Interviewer: What is the target?

Designer: Acylphosphatase from Fructilactobacillus fructivorans. The design against it is a 92-residue minibinder.

Interviewer: Here is the target sequence: MLNNQSVKITVSGLVQGVGFRYSTKEIAEHYSISGSVKNMANGNVLIIASGSKQNLDKFINEIKTSPNSFAQIQNVKVQPVKLNQHPRSFKMKI

And the starting binder: SEEEEEEEEYLASLIDMVQFLELMLKRLEALKDKEKKKALFKKKAKVLKNMGKHAKKIKKNVDKMSDEVREKLKEVLELMEKLKEAKKEVEQ

Backbone model:
Amino acid sequence: MLNNQSVKITVSGLVQGVGFRYSTKEIAEHYSISGSVKNMANGNVLIIASGSKQNLDKFINEIKTSPNSFAQIQNVKVQPVKLNQHPRSFKMKI
Amino acid sequence: SEEEEEEEEYLASLIDMVQFLELMLKRLEALKDKEKKKALFKKKAKVLKNMGKHAKKIKKNVDKMSDEVREKLKEVLELMEKLKEAKKEVEQ
């Protein structure tokens, strides 16, 4: 019945300047996650992610381990969010 | 507009491709062991293949893009050629 959830994920560490947004998009597409990823001015990366609970859990776990990234992740904060519009794809933003 | 959003996504993608490819090349240079270099190529093979497909897709639309996107794509393609040469040397 409730098939999709949305989360706001804040990633800290050495996560900008290392291709992390691209790696995030590849993982999102693998798990059928829609949303976006952008660099924040404070050096963090912000991810908006929507998908099934099962796929979101897998996405978040893979983001935390980032096995194919050069990023050095220190913290991953996940917060539930409500979106005004449901994203149809996963987009990289500057 | 949708055109501006597409341009932004192309640019963001290309910027991150440059970052990844530069780090890949630096990592290969730091590794002295040929077998460790082969392992790195194997570990990154899927993402490199997907970047190649993505860069080709962007290239097909490049005439409609800004000079900034075109210059960044040139950078990506040059780095990909350097990486191809490094892979050949490892496989000798």

Where is the site?

Designer: It spans a target helix carrying R21, Y22, K25 and E26, loops around V18 and F70, and the stretch from K91 to I94. Binder helices 1 and 2 lie against it. Every structure and outcome here is computed, and none is measured in an assay.

Interviewer: We compare each mutant with the incumbent, the best design so far. Take E5Y+A12R, in helix 1. E5 forms a salt bridge with target K91, and A12 rests on target M92. Would these swaps likely compromise the binder's hold?

Designer: Yes, severely, by the prediction. No reliable bound arrangement emerges. Tyrosine gives up the charge pairing, and arginine may crowd M92, but either swap could be responsible.

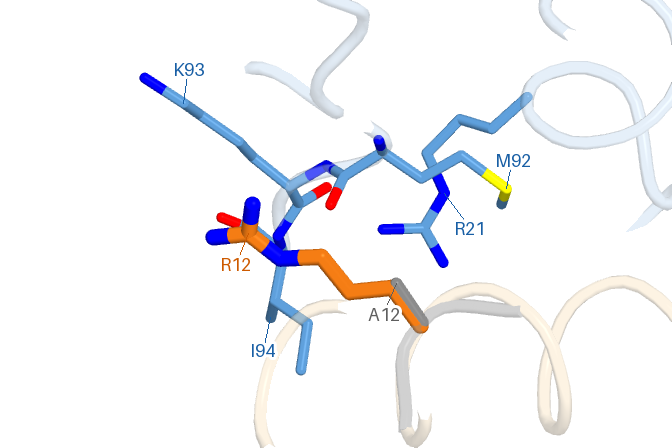
A12R overlaid on the earlier pose near target R21, M92, K93 and I94, with the old side chain gray, the new one orange and target residues blue. Only one of the repeated predictions is pictured each time, with dashes for its possible hydrogen bonds; some don't hold up in repeat predictions, and the text doesn't count them.

Interviewer: In helix 1, E9 pairs with target K25 and touches K91 and M92, while Q19 lies against target G17 and V18 and hydrogen-bonds to the V18 and G19 backbone. Gain, loss or no change from E9Y+Q19S?

Designer: A large predicted loss, with no dependable placement. Tyrosine cannot form the salt bridge, and serine is probably too short to reach the loop. Their effects cannot be separated.

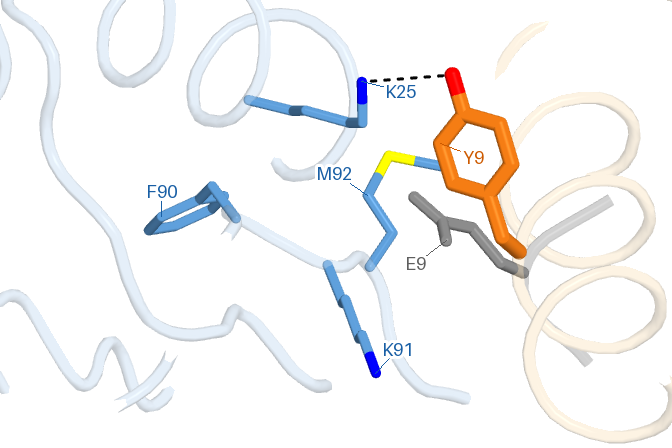
E9Y beside target K25, F90, K91 and M92.

Interviewer: Binder E8 lies along target K93 and I94, hydrogen-bonding to the I94 backbone, and A12 meets M92. Can E8I+A12S be regarded as beneficial?

Designer: No, it is predicted to be very detrimental, and the docking becomes uncertain. Isoleucine's side chain cannot hydrogen-bond, and serine puts a hydroxyl against greasy methionine. Either might matter.

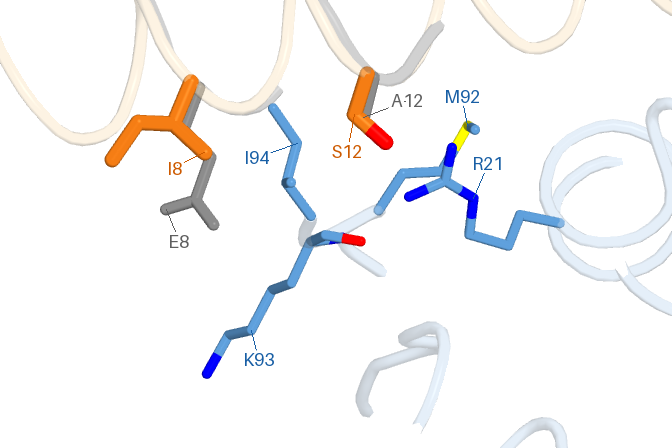
E8I+A12S overlaid on the earlier pose near target R21, M92, K93 and I94.

Interviewer: In helix 2, K43 grazes target P67 and N68, and M51 presses on target Y22. Does K43N+M51I bind less or more avidly than the incumbent?

Designer: Much less avidly, as modelled. Yet N43 still grazes N68, I51 still meets Y22, and binder S13, K44 and V47 add contacts with target M92, S69 and N68, respectively. The contacts do not explain the drop.

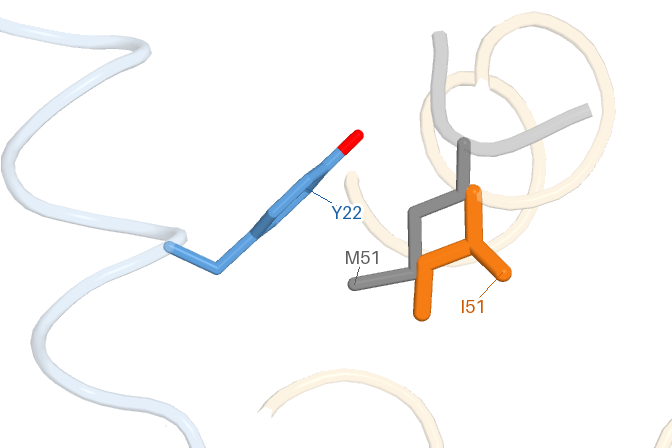
M51I next to target Y22.

Interviewer: Would E8D alone, shortening the residue that lies on target K93 and I94, compromise the hold?

Designer: Yes, the hold is expected to weaken. D8 only brushes I94, without the hydrogen bond or the K93 contact. Since the charge is unchanged, glutamate's reach seems to matter.

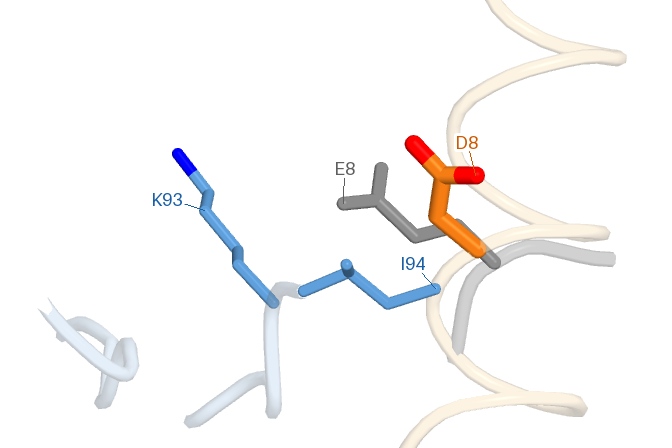
E8D near target K93 and I94.

Interviewer: G52, in helix 2, has no lasting contact with the target. Gain, loss or no change from G52A?

Designer: No real change is predicted. A52 also stays clear, and binder Q19 loses its hydrogen bond to target V18. Alanine generally suits helices, but no benefit shows here.

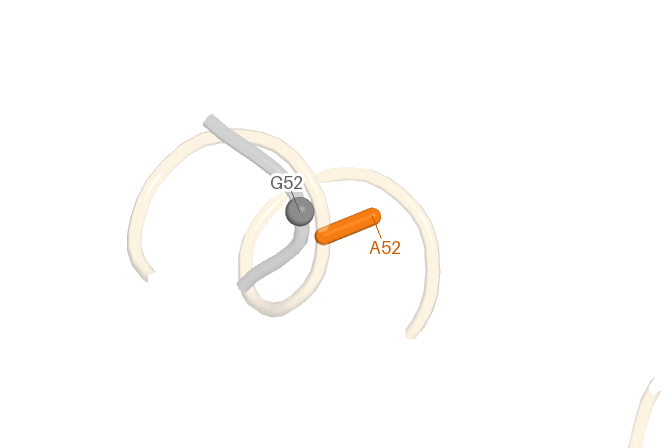
G52A, with no target residue close enough to draw.

Interviewer: L23, in helix 1, nestles against target V18 and F70. Is L23W beneficial?

Designer: No, it is computed to be highly detrimental, leaving no trustworthy bound structure. Tryptophan is probably too bulky for that space.

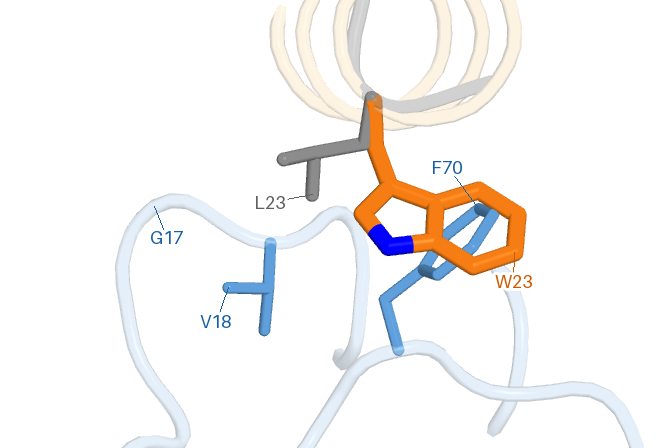
L23W overlaid on the earlier pose near target G17, V18 and F70.

Interviewer: E9P replaces the binder's partner for target K25, which also touches K91 and M92. Less or more avid binding?

Designer: Far less avid, in the prediction, with no convincing placement. Proline removes the salt bridge and probably also distorts helix 1.

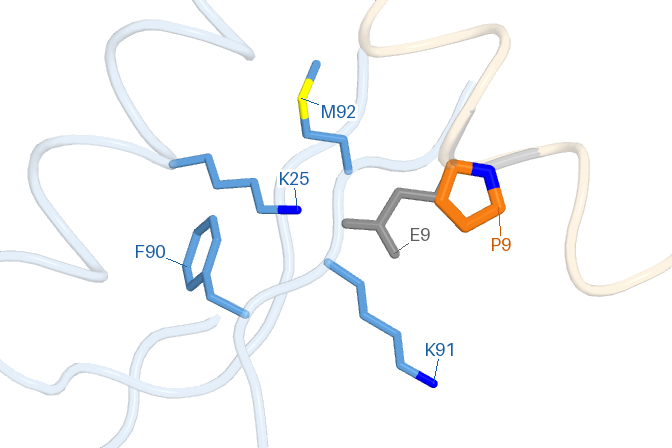
E9P overlaid on the earlier pose near target K25, F90, K91 and M92.

Interviewer: H54, in helix 2, touches target Y22 and hydrogen-bonds to it. Would H54D compromise the hold?

Designer: Unlikely; it is predicted to tighten, and this mutant becomes the incumbent. D54 keeps both interactions, the backbone of binder N50 and M51 now hydrogen-bonds to Y22, and binder S13 meets target M92. The compact carboxylate may accept the tyrosine's hydrogen bond well while letting the helix settle closer.

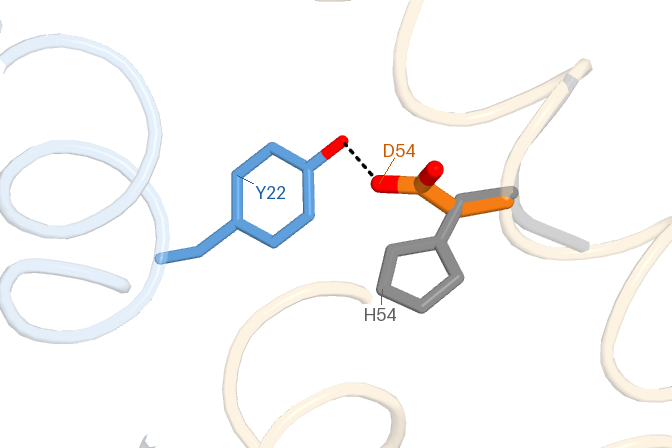
H54D beside target Y22.

Interviewer: R27, in helix 1, leans on target F70, and K46, in helix 2, skims target E26. Gain, loss or no change from R27H+K46H?

Designer: Essentially no predicted change. The histidines keep those contacts, and binder F20 adds one with target N68. Neither long, positive side chain appears essential.

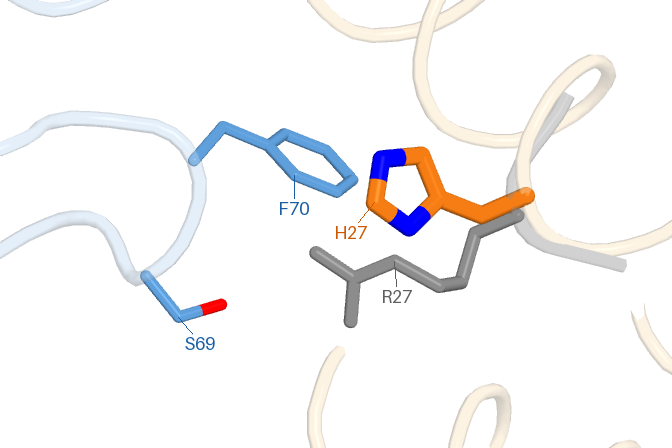
R27H near target S69 and F70.

Interviewer: M65 sits in a binder loop, without any persistent target contact. Can M65L be called beneficial?

Designer: No, it looks inconsequential in the model. L65 stays off the target too, as one might expect of a conservative swap outside the interface.

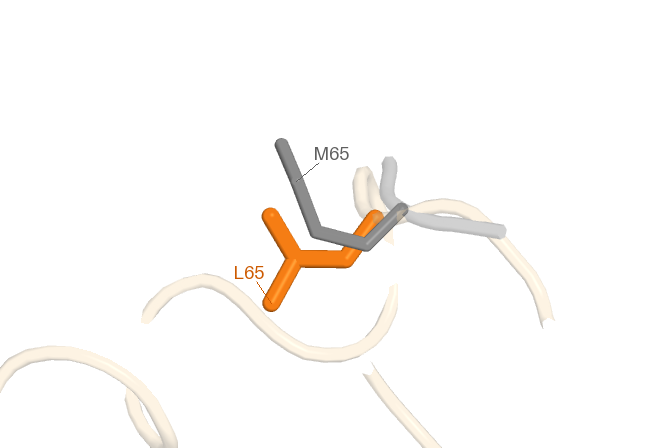
M65L, with no target residue near enough to show.

Interviewer: L23E puts a charge where the binder's leucine meets target V18 and F70. Less or more avid binding?

Designer: About equally avid, as computed, so the incumbent stays. E23 keeps F70 but leaves V18. Binder Q19 loses its bond to V18 and V47 its contact with target E26, while binder E9 bonds to the M92 backbone and D16 touches Y22. Set beside L23W, this suggests size matters more here than greasiness.

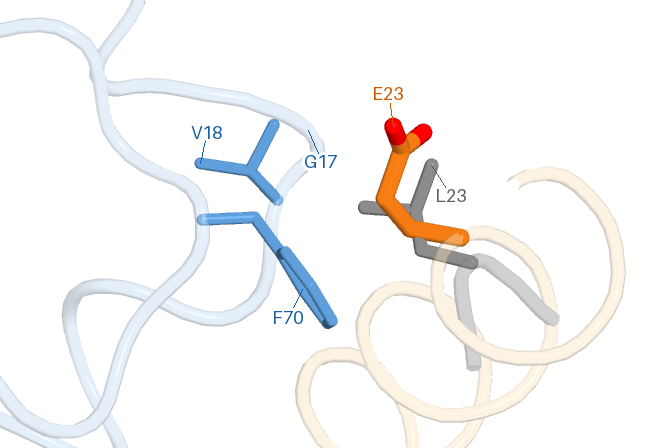
L23E near target G17, V18 and F70.

Interviewer: Binder E9 pairs with target K25 and touches K91, and D54 hydrogen-bonds to target Y22. Would E9K+D54F compromise the hold?

Designer: Very likely. The predicted loss is large and the bound position unresolved. Lysine would face like charges, and phenylalanine cannot keep the hydrogen bond, so both are suspects.

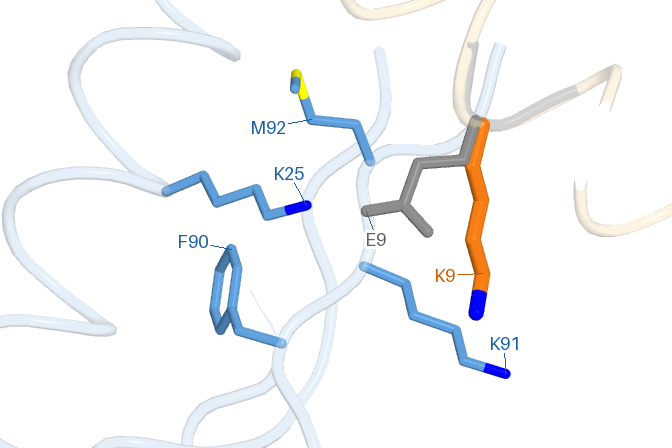
E9K overlaid on the earlier pose near target K25, F90, K91 and M92.

Interviewer: Binder R27 and K44 both touch target F70, and K44, in helix 2, now hydrogen-bonds to target S69. Gain, loss or no change from R27H+K44N?

Designer: A large predicted gain, making this the incumbent, with H54D retained. H27 stays on F70, N44 keeps the S69 bond but leaves F70, and binder F20 reaches target N68. R27H and that F20 contact also appeared in the neutral R27H+K46H mutant, which points toward K44N, though it is never tried alone. A short, neutral amide may hold S69 with less crowding.

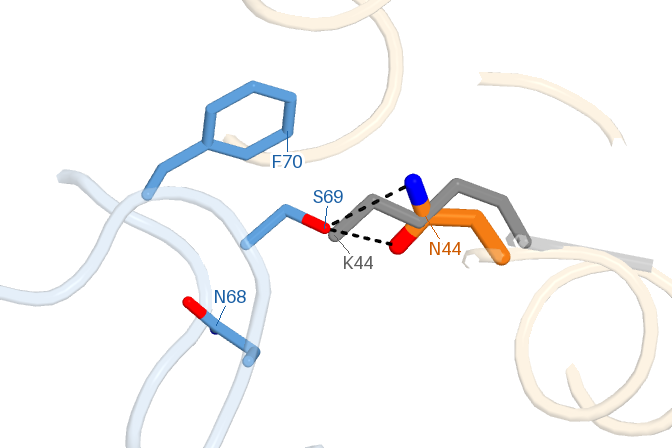
K44N beside target N68, S69 and F70.

Interviewer: V47, in helix 2, sits against target Y22. Is V47L beneficial?

Designer: No, it is predicted to be inconsequential and is not kept. L47 meets the same ring, so the extra carbon apparently adds little.

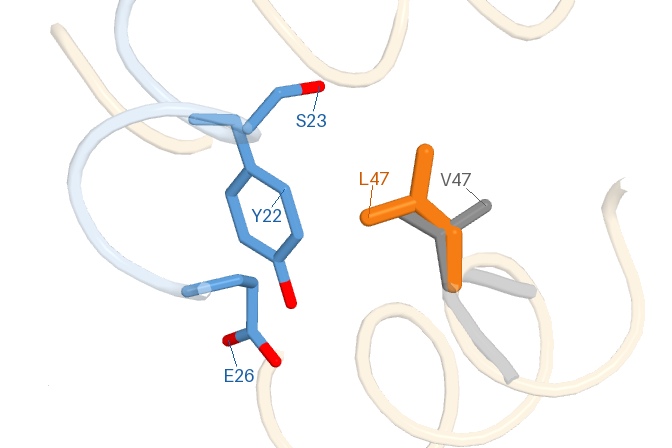
V47L near target Y22, S23 and E26.

Interviewer: I15, in helix 1, only brushes target R21. Does I15Q bind less or more avidly?

Designer: About equally, by the prediction. Q15 hydrogen-bonds to R21, binder E9 takes over the K91 salt bridge from E5 and bonds to the M92 backbone, and binder D16 touches Y22. The new bonds may merely replace bonds to water.

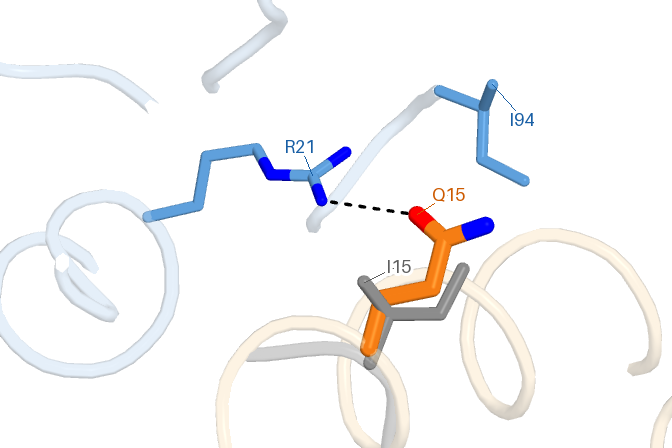
I15Q near target R21 and I94.

Interviewer: Which design comes out best overall?

Designer: The one carrying R27H+K44N+H54D, predicted to bind far better than the start, with a confidently modelled interface. Its sequence is: SEEEEEEEEYLASLIDMVQFLELMLKHLEALKDKEKKKALFKKNAKVLKNMGKDAKKIKKNVDKMSDEVREKLKEVLELMEKLKEAKKEVEQ

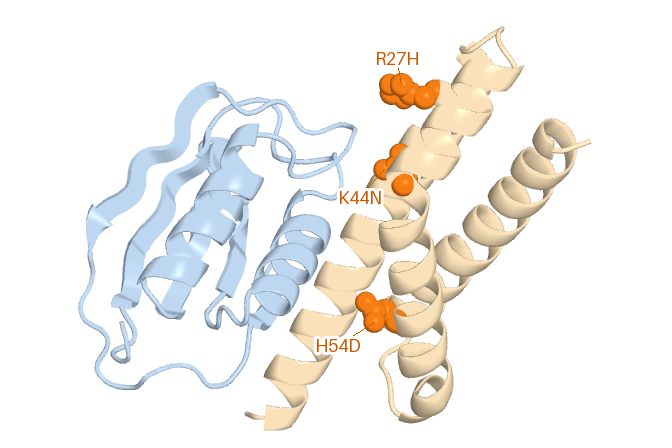
The final complex, with the target pale blue, the binder pale orange and side chains that differ from the start as orange spheres.

Interviewer: What does this target want from a binder?

Designer: The predictions favor acidic residues along helix 1: full-length E8 reaching target I94, E9 facing K25, and E5 near K91. Binder D16 pairs with target R21, though it is never varied, and Q19 bonds to the V18 and G19 backbone.

Around target F70, they favor binder F20, M24, H27 and a medium-sized residue at 23, with N44 bonding to S69. Target Y22 is best served by nonpolar M17, V47 and M51, plus a compact hydrogen-bond acceptor, D54.

They argue against shortening binder E8, proline at 9 and tryptophan at 23. Other replacements of E9, and those of A12 or M51, also fare badly, but only in paired swaps, so those warnings are less certain.